The target is a PTS EIIA type-1 domain-containing protein from Bacillota.

Target sequence: MFSFKKKKPKTTILLSPVTGKCISLEEVPDEVFSTKMMGDGIAFDLTDSKVVAPADGQVTFIAETKHAIGLTLSSGMEILIHVGLDTVTLAGKGFNVLVENGQKVTAGAVLLEIDLALMAEHHLQLTTPLIVMSNDAGTLVPMALNEMVVGGETAVLTFK

Starting minibinder sequence: MKELVKRVRKVLKEGVIDKKIMLAVLGELVDYKGVEAKELVLELYKKRIKEMEENKDNEEFLKKYNVNENLLRLTKKFKEYMEELLKKRKEEEQ

Structure prediction before any mutation:
Amino acid sequence: MFSFKKKKPKTTILLSPVTGKCISLEEVPDEVFSTKMMGDGIAFDLTDSKVVAPADGQVTFIAETKHAIGLTLSSGMEILIHVGLDTVTLAGKGFNVLVENGQKVTAGAVLLEIDLALMAEHHLQLTTPLIVMSNDAGTLVPMALNEMVVGGETAVLTFK
Amino acid sequence: MKELVKRVRKVLKEGVIDKKIMLAVLGELVDYKGVEAKELVLELYKKRIKEMEENKDNEEFLKKYNVNENLLRLTKKFKEYMEELLKKRKEEEQ
């Protein structure tokens, strides 16, 4: 019986959840995120209304105020996408959630849409952290810092 | 916020802090600026630290709740941050 030489890549790749400028987590103007107390990750200054799944997985959390979505990815990695800063103050206004808790999603699936005009009206920052809350995949490596990225298309995180 | 506060208070009283409640806390509860919300977050983090320390040799617990030394360290760092925030908020109210 021959063993098959299928080498499983240990690399996990996350696509951008948003379209915009990719920035380091340390650049987020909110100390809870920038000091990595919620976990390591990456962030974005988004320019488009869609927030998408960065990999295949399952929705495991939707904030009551709809500004944050948590996923458990097929790899077992747990992530939180926190749309904008201080957006909890909108109490759900301006967020159109297109998925339900427990729903399976594929990479690029739209999770929610943002009313960008409403955010601008309230002078809210659209800086959007992606936090890796549980990670057995290795050291987080950003791939597109300071670049414009496209949601569901541009690779932004890998793990070694 | 009222439903999340009820769930957190129930877990504080009679539960073990798991990934689901922590995700809700980190995804929503920590965003609220009020003293009540911050006190709940602090109480929850204190309980989580106690649970992890009491179960440091309990491999079933560690695996079930994905506990390791890095998680404990970050949890303590966040607890200290919340203590500082609460101290500043109480000083501003005086």
């Amino acid at each position: 019986m021959f063993s098959f030489k299928k080498k499983k890549p240990k690399t996990t790749i996350l696509l951008s959840p948003v379209t915009g400028k990719c920035i380091s987590l340390e650049e987020v103007p909110d100390e809870v995120f920038s000091t990595k107390m919620m976990g390591d990750g990456i962030a974005f200054d988004l320019t488009d209304s869609k927030v998408v799944a960065p990999a295949d997985g399952q929705v495991t959390f939707i904030a009551e105020t709809k500004h944050a979505i948590g996923l458990t990815l097929s790899s077992g990695m747990e992530i939180l996408i926190h749309v904008g800063l201080d957006t909890v103050t909108l109490a759900g206004k301006g967020f159109n959630v297109l998925v339900e808790n427990g729903q399976k999603v594929t990479a690029g699936a739209v999770l929610l849409e943002i009313d960008l005009a409403l955010m601008a009206e309230h002078h809210l920052q659209l800086t959007t952290p992606l936090i890796v809350m549980s990670n057995d995949a290795g050291t987080l490596v950003p791939m597109a810092l300071n670049e414009m990225v496209v949601g569901g298309e541009t690779a932004v995180l890998t793990f070694k | 916020m009222k439903e999340l506060v009820k769930r957190v208070r129930k877990v504080l009283k009679e539960g073990v802090i798991d990934k689901k409640i922590m995700l809700a806390v980190l995804g929503e509860l920590v965003d609220y600026k009020g003293v009540e919300a911050k006190e709940l977050v602090l109480e929850l983090y204190k309980k989580r630290i106690k649970e992890m320390e009491e179960n440091k040799d309990n491999e079933e617990f560690l695996k079930k709740y994905n506990v390791n030394e890095n998680l404990l360290r970050l949890t303590k760092k966040f607890k200290e941050y919340m203590e500082e925030l609460l101290k500043k908020r109480k000083e501003e109210e005086q």

All structures and binding effects described here are computed predictions, and none has been measured.

The first round changes binder Ala24 to Tyr in helix 2, where the alanine rests against target Phe61. The variant ranks lower than the starting design, which remains the parent sequence. No reliable binding pose emerges, possibly because a space suited to a methyl group cannot take an aromatic ring.

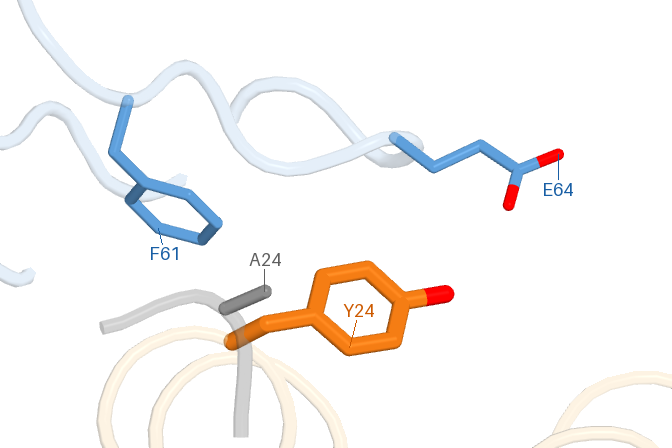
Binder Ala24 to Tyr near target Phe61 and Glu64, with the old side chain in gray, the new one in orange and target residues in blue. In every panel, a dashed line is a polar contact in that particular model; a bond that most other predictions lack is treated as absent in the text.

Round 2 substitutes Glu3 to Ala in binder helix 1, at a position that only grazes target Glu64. The change is predicted to destabilize the complex. The binder can no longer be placed with confidence, a result that so marginal a contact does not explain.

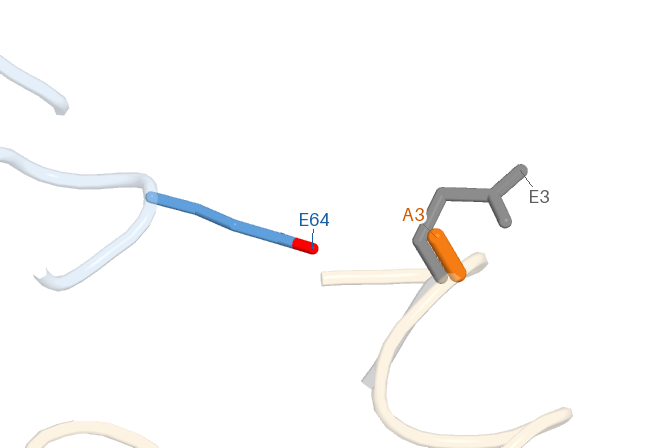
Binder Glu3 to Ala beside target Glu64, with the variant superimposed on the parent's pose.

Round 3 pairs Val30 to Gln in binder helix 2 with Tyr81 to Ile in helix 5. The valine brushes target Met38, while the tyrosine lies against target Glu31, Val32 and Met37. This variant is expected to be a weaker binder, and its pose is uncertain. Either a polar amide near methionine or the loss of the ring's packing could be responsible.

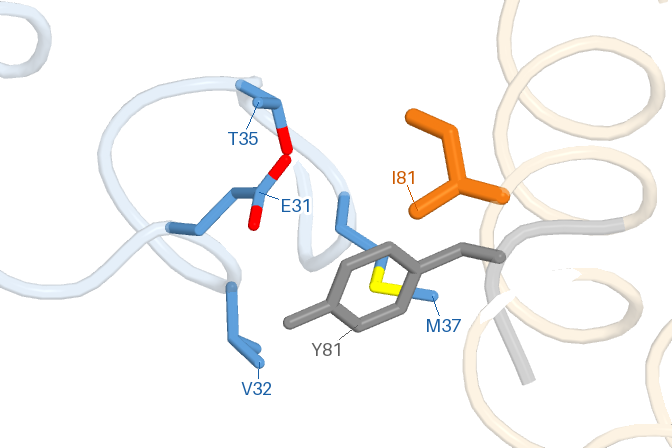
Binder Tyr81 to Ile among target Glu31, Val32, Thr35 and Met37.

In round 4, Asn66 to Gly alters a binder loop in faint contact with target Ser134, and Tyr81 to Asn replaces the ring lying on target Glu31, Val32 and Met37. The pair ranks higher and becomes the parent sequence. Gly66 makes no lasting contact, whereas Asn81 hydrogen-bonds to the backbone of target Thr35 and Lys36 and sits against Lys36 and Met37.

The pose also shifts. Binder Val30 now meets target Val32 and Phe33, and binder Lys20 meets target Thr60. In exchange, binder Ala24 loosens from target Phe61, and the backbone hydrogen bonds of binder Met1 and Gly27 disappear. The new polar contacts may favor this arrangement, although a more flexible loop could also contribute.

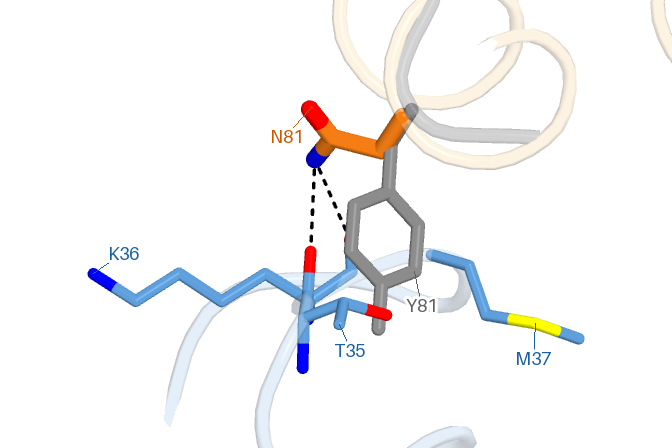
Binder Tyr81 to Asn near target Thr35, Lys36 and Met37, with the old binder superimposed on the new pose.

Round 5 makes two substitutions in binder helix 2, Ala24 to Glu and Val30 to His. The alanine now only skims target Phe61, and the valine nestles among target Val32, Phe33 and Met38. Together they are predicted to destabilize the complex greatly, and no convincing pose remains. Both bring larger, polar groups to hydrophobic surfaces, which plausibly causes crowding and a desolvation penalty.

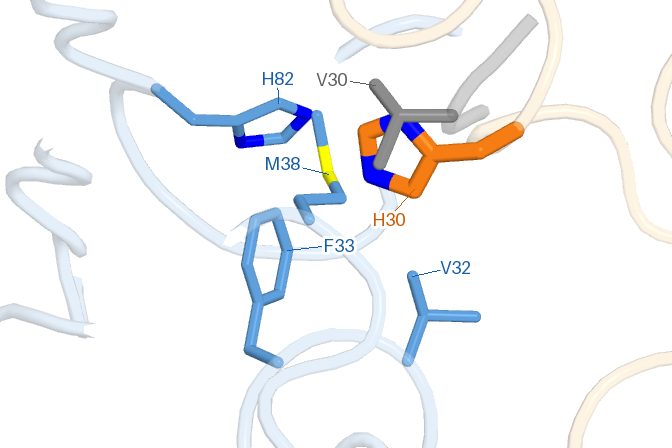
Binder Val30 to His among target Val32, Phe33, Met38 and His82.

On the same helix, round 6 combines Leu23 to Val with Ala24 to Leu. Binder Leu23 contacts target Gly70 and Met133, and Ala24 lies at the edge of target Phe61. The variant ranks lower. Val23 retains Met133 and touches target Phe61 and Glu78 but lacks the Gly70 contact, while Leu24 leans on Phe61. Valine may be too short for its site, or leucine too bulky next door.

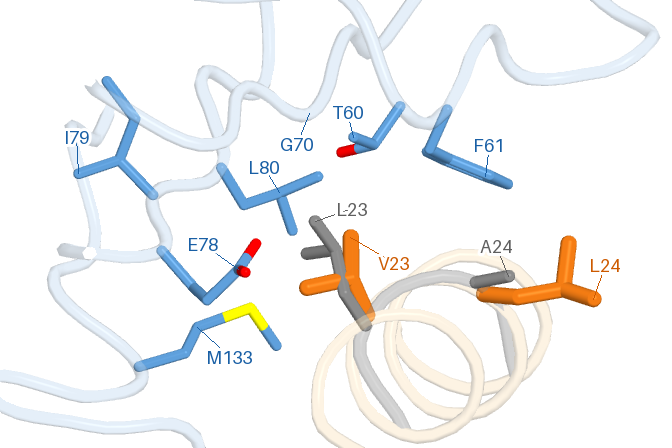
Binder Leu23 to Val and Ala24 to Leu, with target residues including Phe61, Gly70, Glu78 and Met133.

Round 7 introduces Leu26 to Tyr in binder helix 2 and Arg89 to Met in helix 5. The leucine sits against target Met38 and Met133, and the arginine forms a salt bridge with target Glu31. A much weaker binder is expected, with no dependable pose. Methionine cannot maintain the salt bridge, and a rigid phenol may fit poorly against the target's methionines, but the two effects cannot be separated.

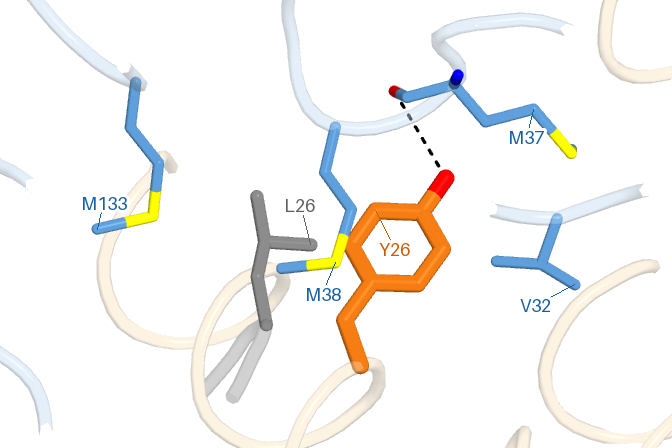
Binder Leu26 to Tyr near target Val32, Met37, Met38 and Met133.

Two binder loop positions change in round 8, Lys33 to Arg and Asn68 to His. The lysine forms salt bridges with target Asp30 and Asp86, and the asparagine hydrogen-bonds to target Asp136. The result ranks lower than the parent sequence. Arg33 preserves both bridges and reaches target Val32, but His68 touches Asp136 without a hydrogen bond. Binder Asn70 also loses its bond to the backbone of target Asn135. These losses may outweigh new packing elsewhere against target Phe2.

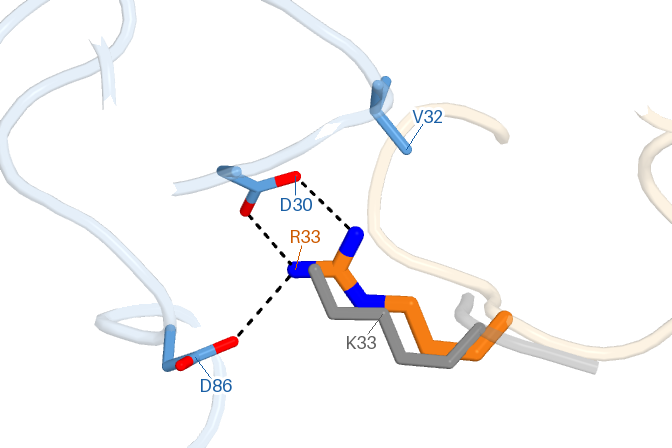
Binder Lys33 to Arg beside target Asp30, Val32 and Asp86.

Round 9 tests binder Asn81 to Ile alone, replacing the amide that bonds to the backbone of target Thr35 and Lys36. The substitution is predicted to destabilize the complex severely, and the pose becomes uncertain. An isoleucine side chain cannot form those hydrogen bonds, which suggests that this particular parent sequence depends on them to position helix 5.

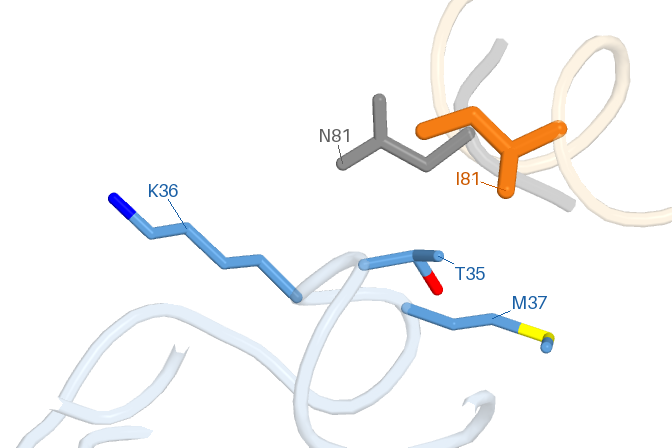
Binder Asn81 to Ile next to target Thr35, Lys36 and Met37.

In round 10, Phe78 to Leu replaces a ring in binder helix 5 that rests on target Gly39. The variant ranks about the same and is not carried forward. Leu78 makes only glancing contact with target Lys36 through Gly39, while other contacts are both gained and lost. The ring therefore seems dispensable.

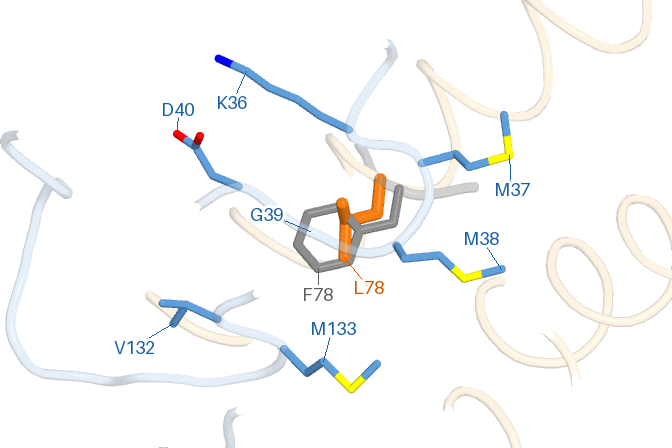
Binder Phe78 to Leu near target Lys36 through Asp40, Val132 and Met133.

Round 11 changes Lys20 to His and Glu28 to Leu in binder helix 2. The lysine lies against target Thr60 and makes a backbone hydrogen bond to target Glu78. The glutamate contacts target Phe61 and bonds to the backbone of target Glu64. This variant ranks far lower and yields no trustworthy pose. Leucine's inability to accept a hydrogen bond is one plausible cause, and histidine's shorter reach is another.

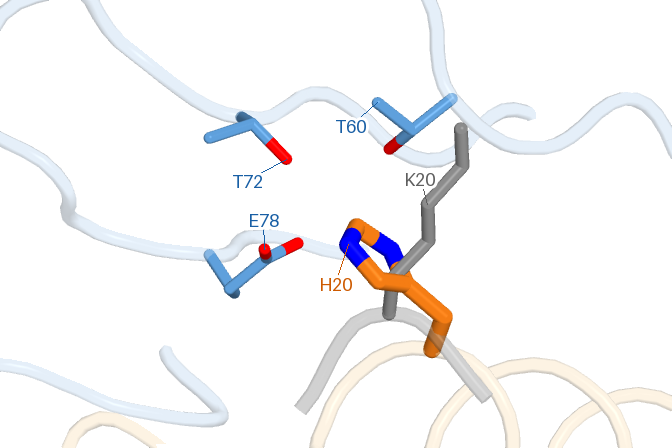
Binder Lys20 to His near target Thr60, Thr72 and Glu78.

Round 12 joins Tyr45 to Glu in binder helix 3 with Leu71 to Phe in helix 5. The tyrosine hydrogen-bonds to the backbone of target Met37, and the leucine just reaches target Ser134. The design is expected to be a far weaker binder, and its placement is unresolved. Glutamate is shorter than tyrosine and normally cannot donate a hydrogen bond, which may explain the decline, though added bulk at position 71 could also matter.

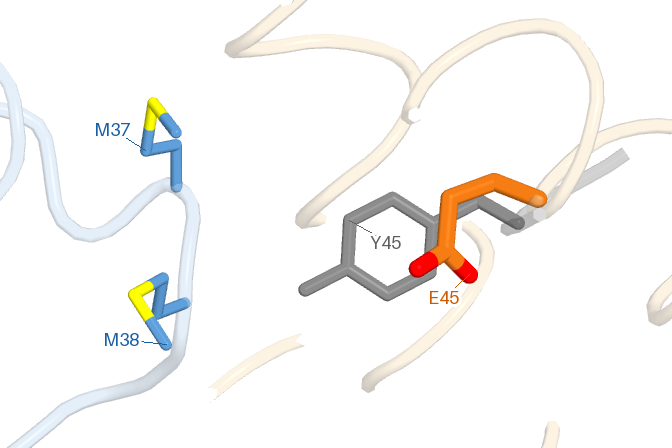
Binder Tyr45 to Glu near target Met37 and Met38, with the variant superimposed on the parent's pose.

The substitutions of round 13 are Leu26 to Phe and Asp31 to Gln, both in binder helix 2. The leucine contacts target Met38 and Met133, while the aspartate hydrogen-bonds to target His67 and His82 and touches Val88. The pair is predicted to destabilize the complex. In a shifted pose, Phe26 still meets both methionines, but Gln31 retains only Val88. Losing the histidine bonds is the likelier cost, as a short carboxylate suits them well, but the phenylalanine may share responsibility.

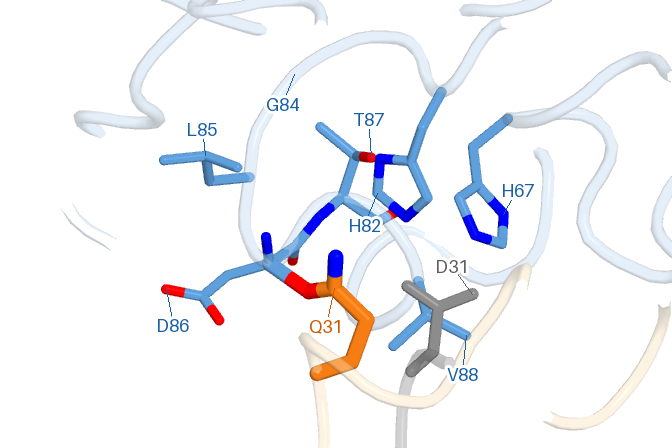
Binder Asp31 to Gln among target residues including His67, His82 and Val88.

Round 14 combines Phe78 to Arg with Asn81 to Ile in binder helix 5. The phenylalanine covers target Gly39, and the asparagine bonds to the backbone of target Thr35 and Lys36. The variant is expected to be a stronger binder and becomes the parent sequence. Both new side chains lie against target Met37, Arg78 hydrogen-bonds to the backbone of target Met133, and binder Ala24 regains its packing with target Phe61.

Only Arg78 distinguishes this design from that of round 9, so it accounts for the reversal. Its backbone bond may replace the anchoring that Asn81 supplied, leaving position 81 free for hydrophobic packing. Whether Ile81 itself helps is unknown, because Arg78 is not tested without it.

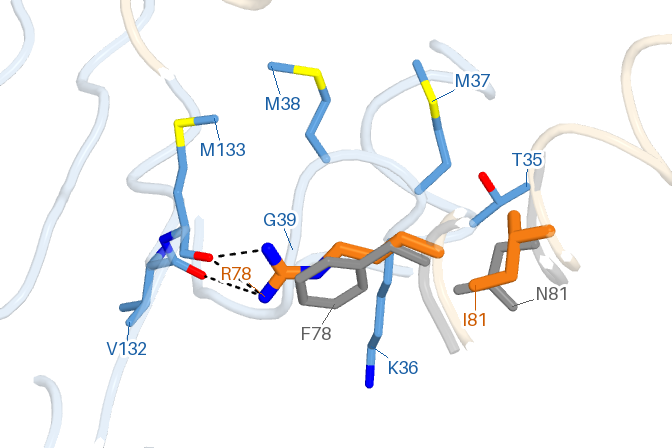
Binder Phe78 to Arg and Asn81 to Ile near target Thr35 through Gly39, Val132 and Met133.

Round 15 substitutes Met82 to Ala in binder helix 5, where the methionine presses against target Met37. The variant ranks far higher and is retained. Ala82 still touches Met37, and in this model binder Arg78 extends along target Met37, Met38, Gly39 and Met133. A small, helix-favoring residue probably relieves crowding and lets its neighbors settle around the target loop.

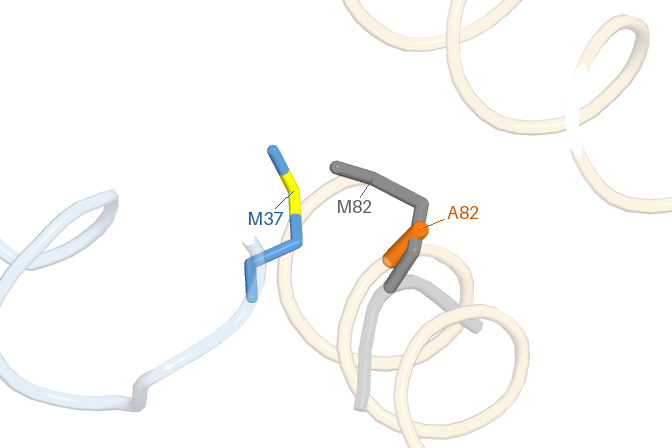
Binder Met82 to Ala beside target Met37.

This design is the best overall. It carries Asn66 to Gly, Phe78 to Arg, Tyr81 to Ile and Met82 to Ala, ranks far higher than the starting design, and has a confidently predicted interface.

Final sequence: MKELVKRVRKVLKEGVIDKKIMLAVLGELVDYKGVEAKELVLELYKKRIKEMEENKDNEEFLKKYGVNENLLRLTKKRKEIAEELLKKRKEEEQ

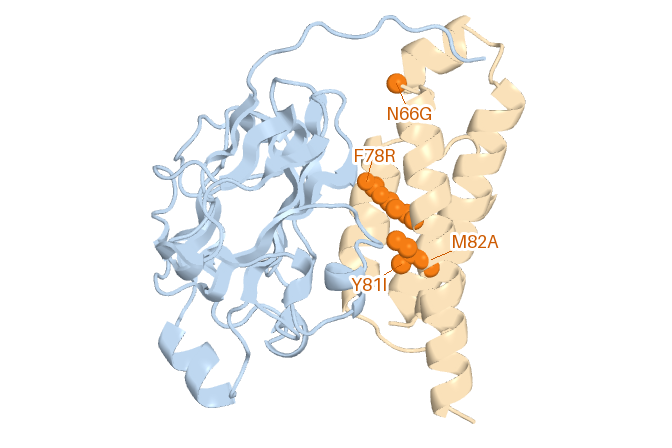
The whole final complex, with the target in pale blue, the binder in pale orange and side chains that differ from the start as orange spheres.

Against this target, the predictions favor compact aliphatic side chains along binder helix 2: Leu23 and Leu26 around target Met133, Ala24 against target Phe61, and Val30 against target Val32, Phe33 and Met38. They also favor keeping the surrounding polar contacts, namely binder Asp31 with target His67 and His82, binder Asn68 with target Asp136, and binder Glu28 and Tyr45 with the target backbone. Most of these preferences rest on paired substitutions and are tentative individually.

On binder helix 5, the predictions favor a close fit around target Met37, with Arg78 donating a hydrogen bond to the target backbone, Ile81 alongside it and a small residue at position 82, the substitution with the clearest individual benefit. They disfavor bulky residues at position 24, polar ones at position 30, and removing the hydrogen bonds of Asn81 without another anchor nearby.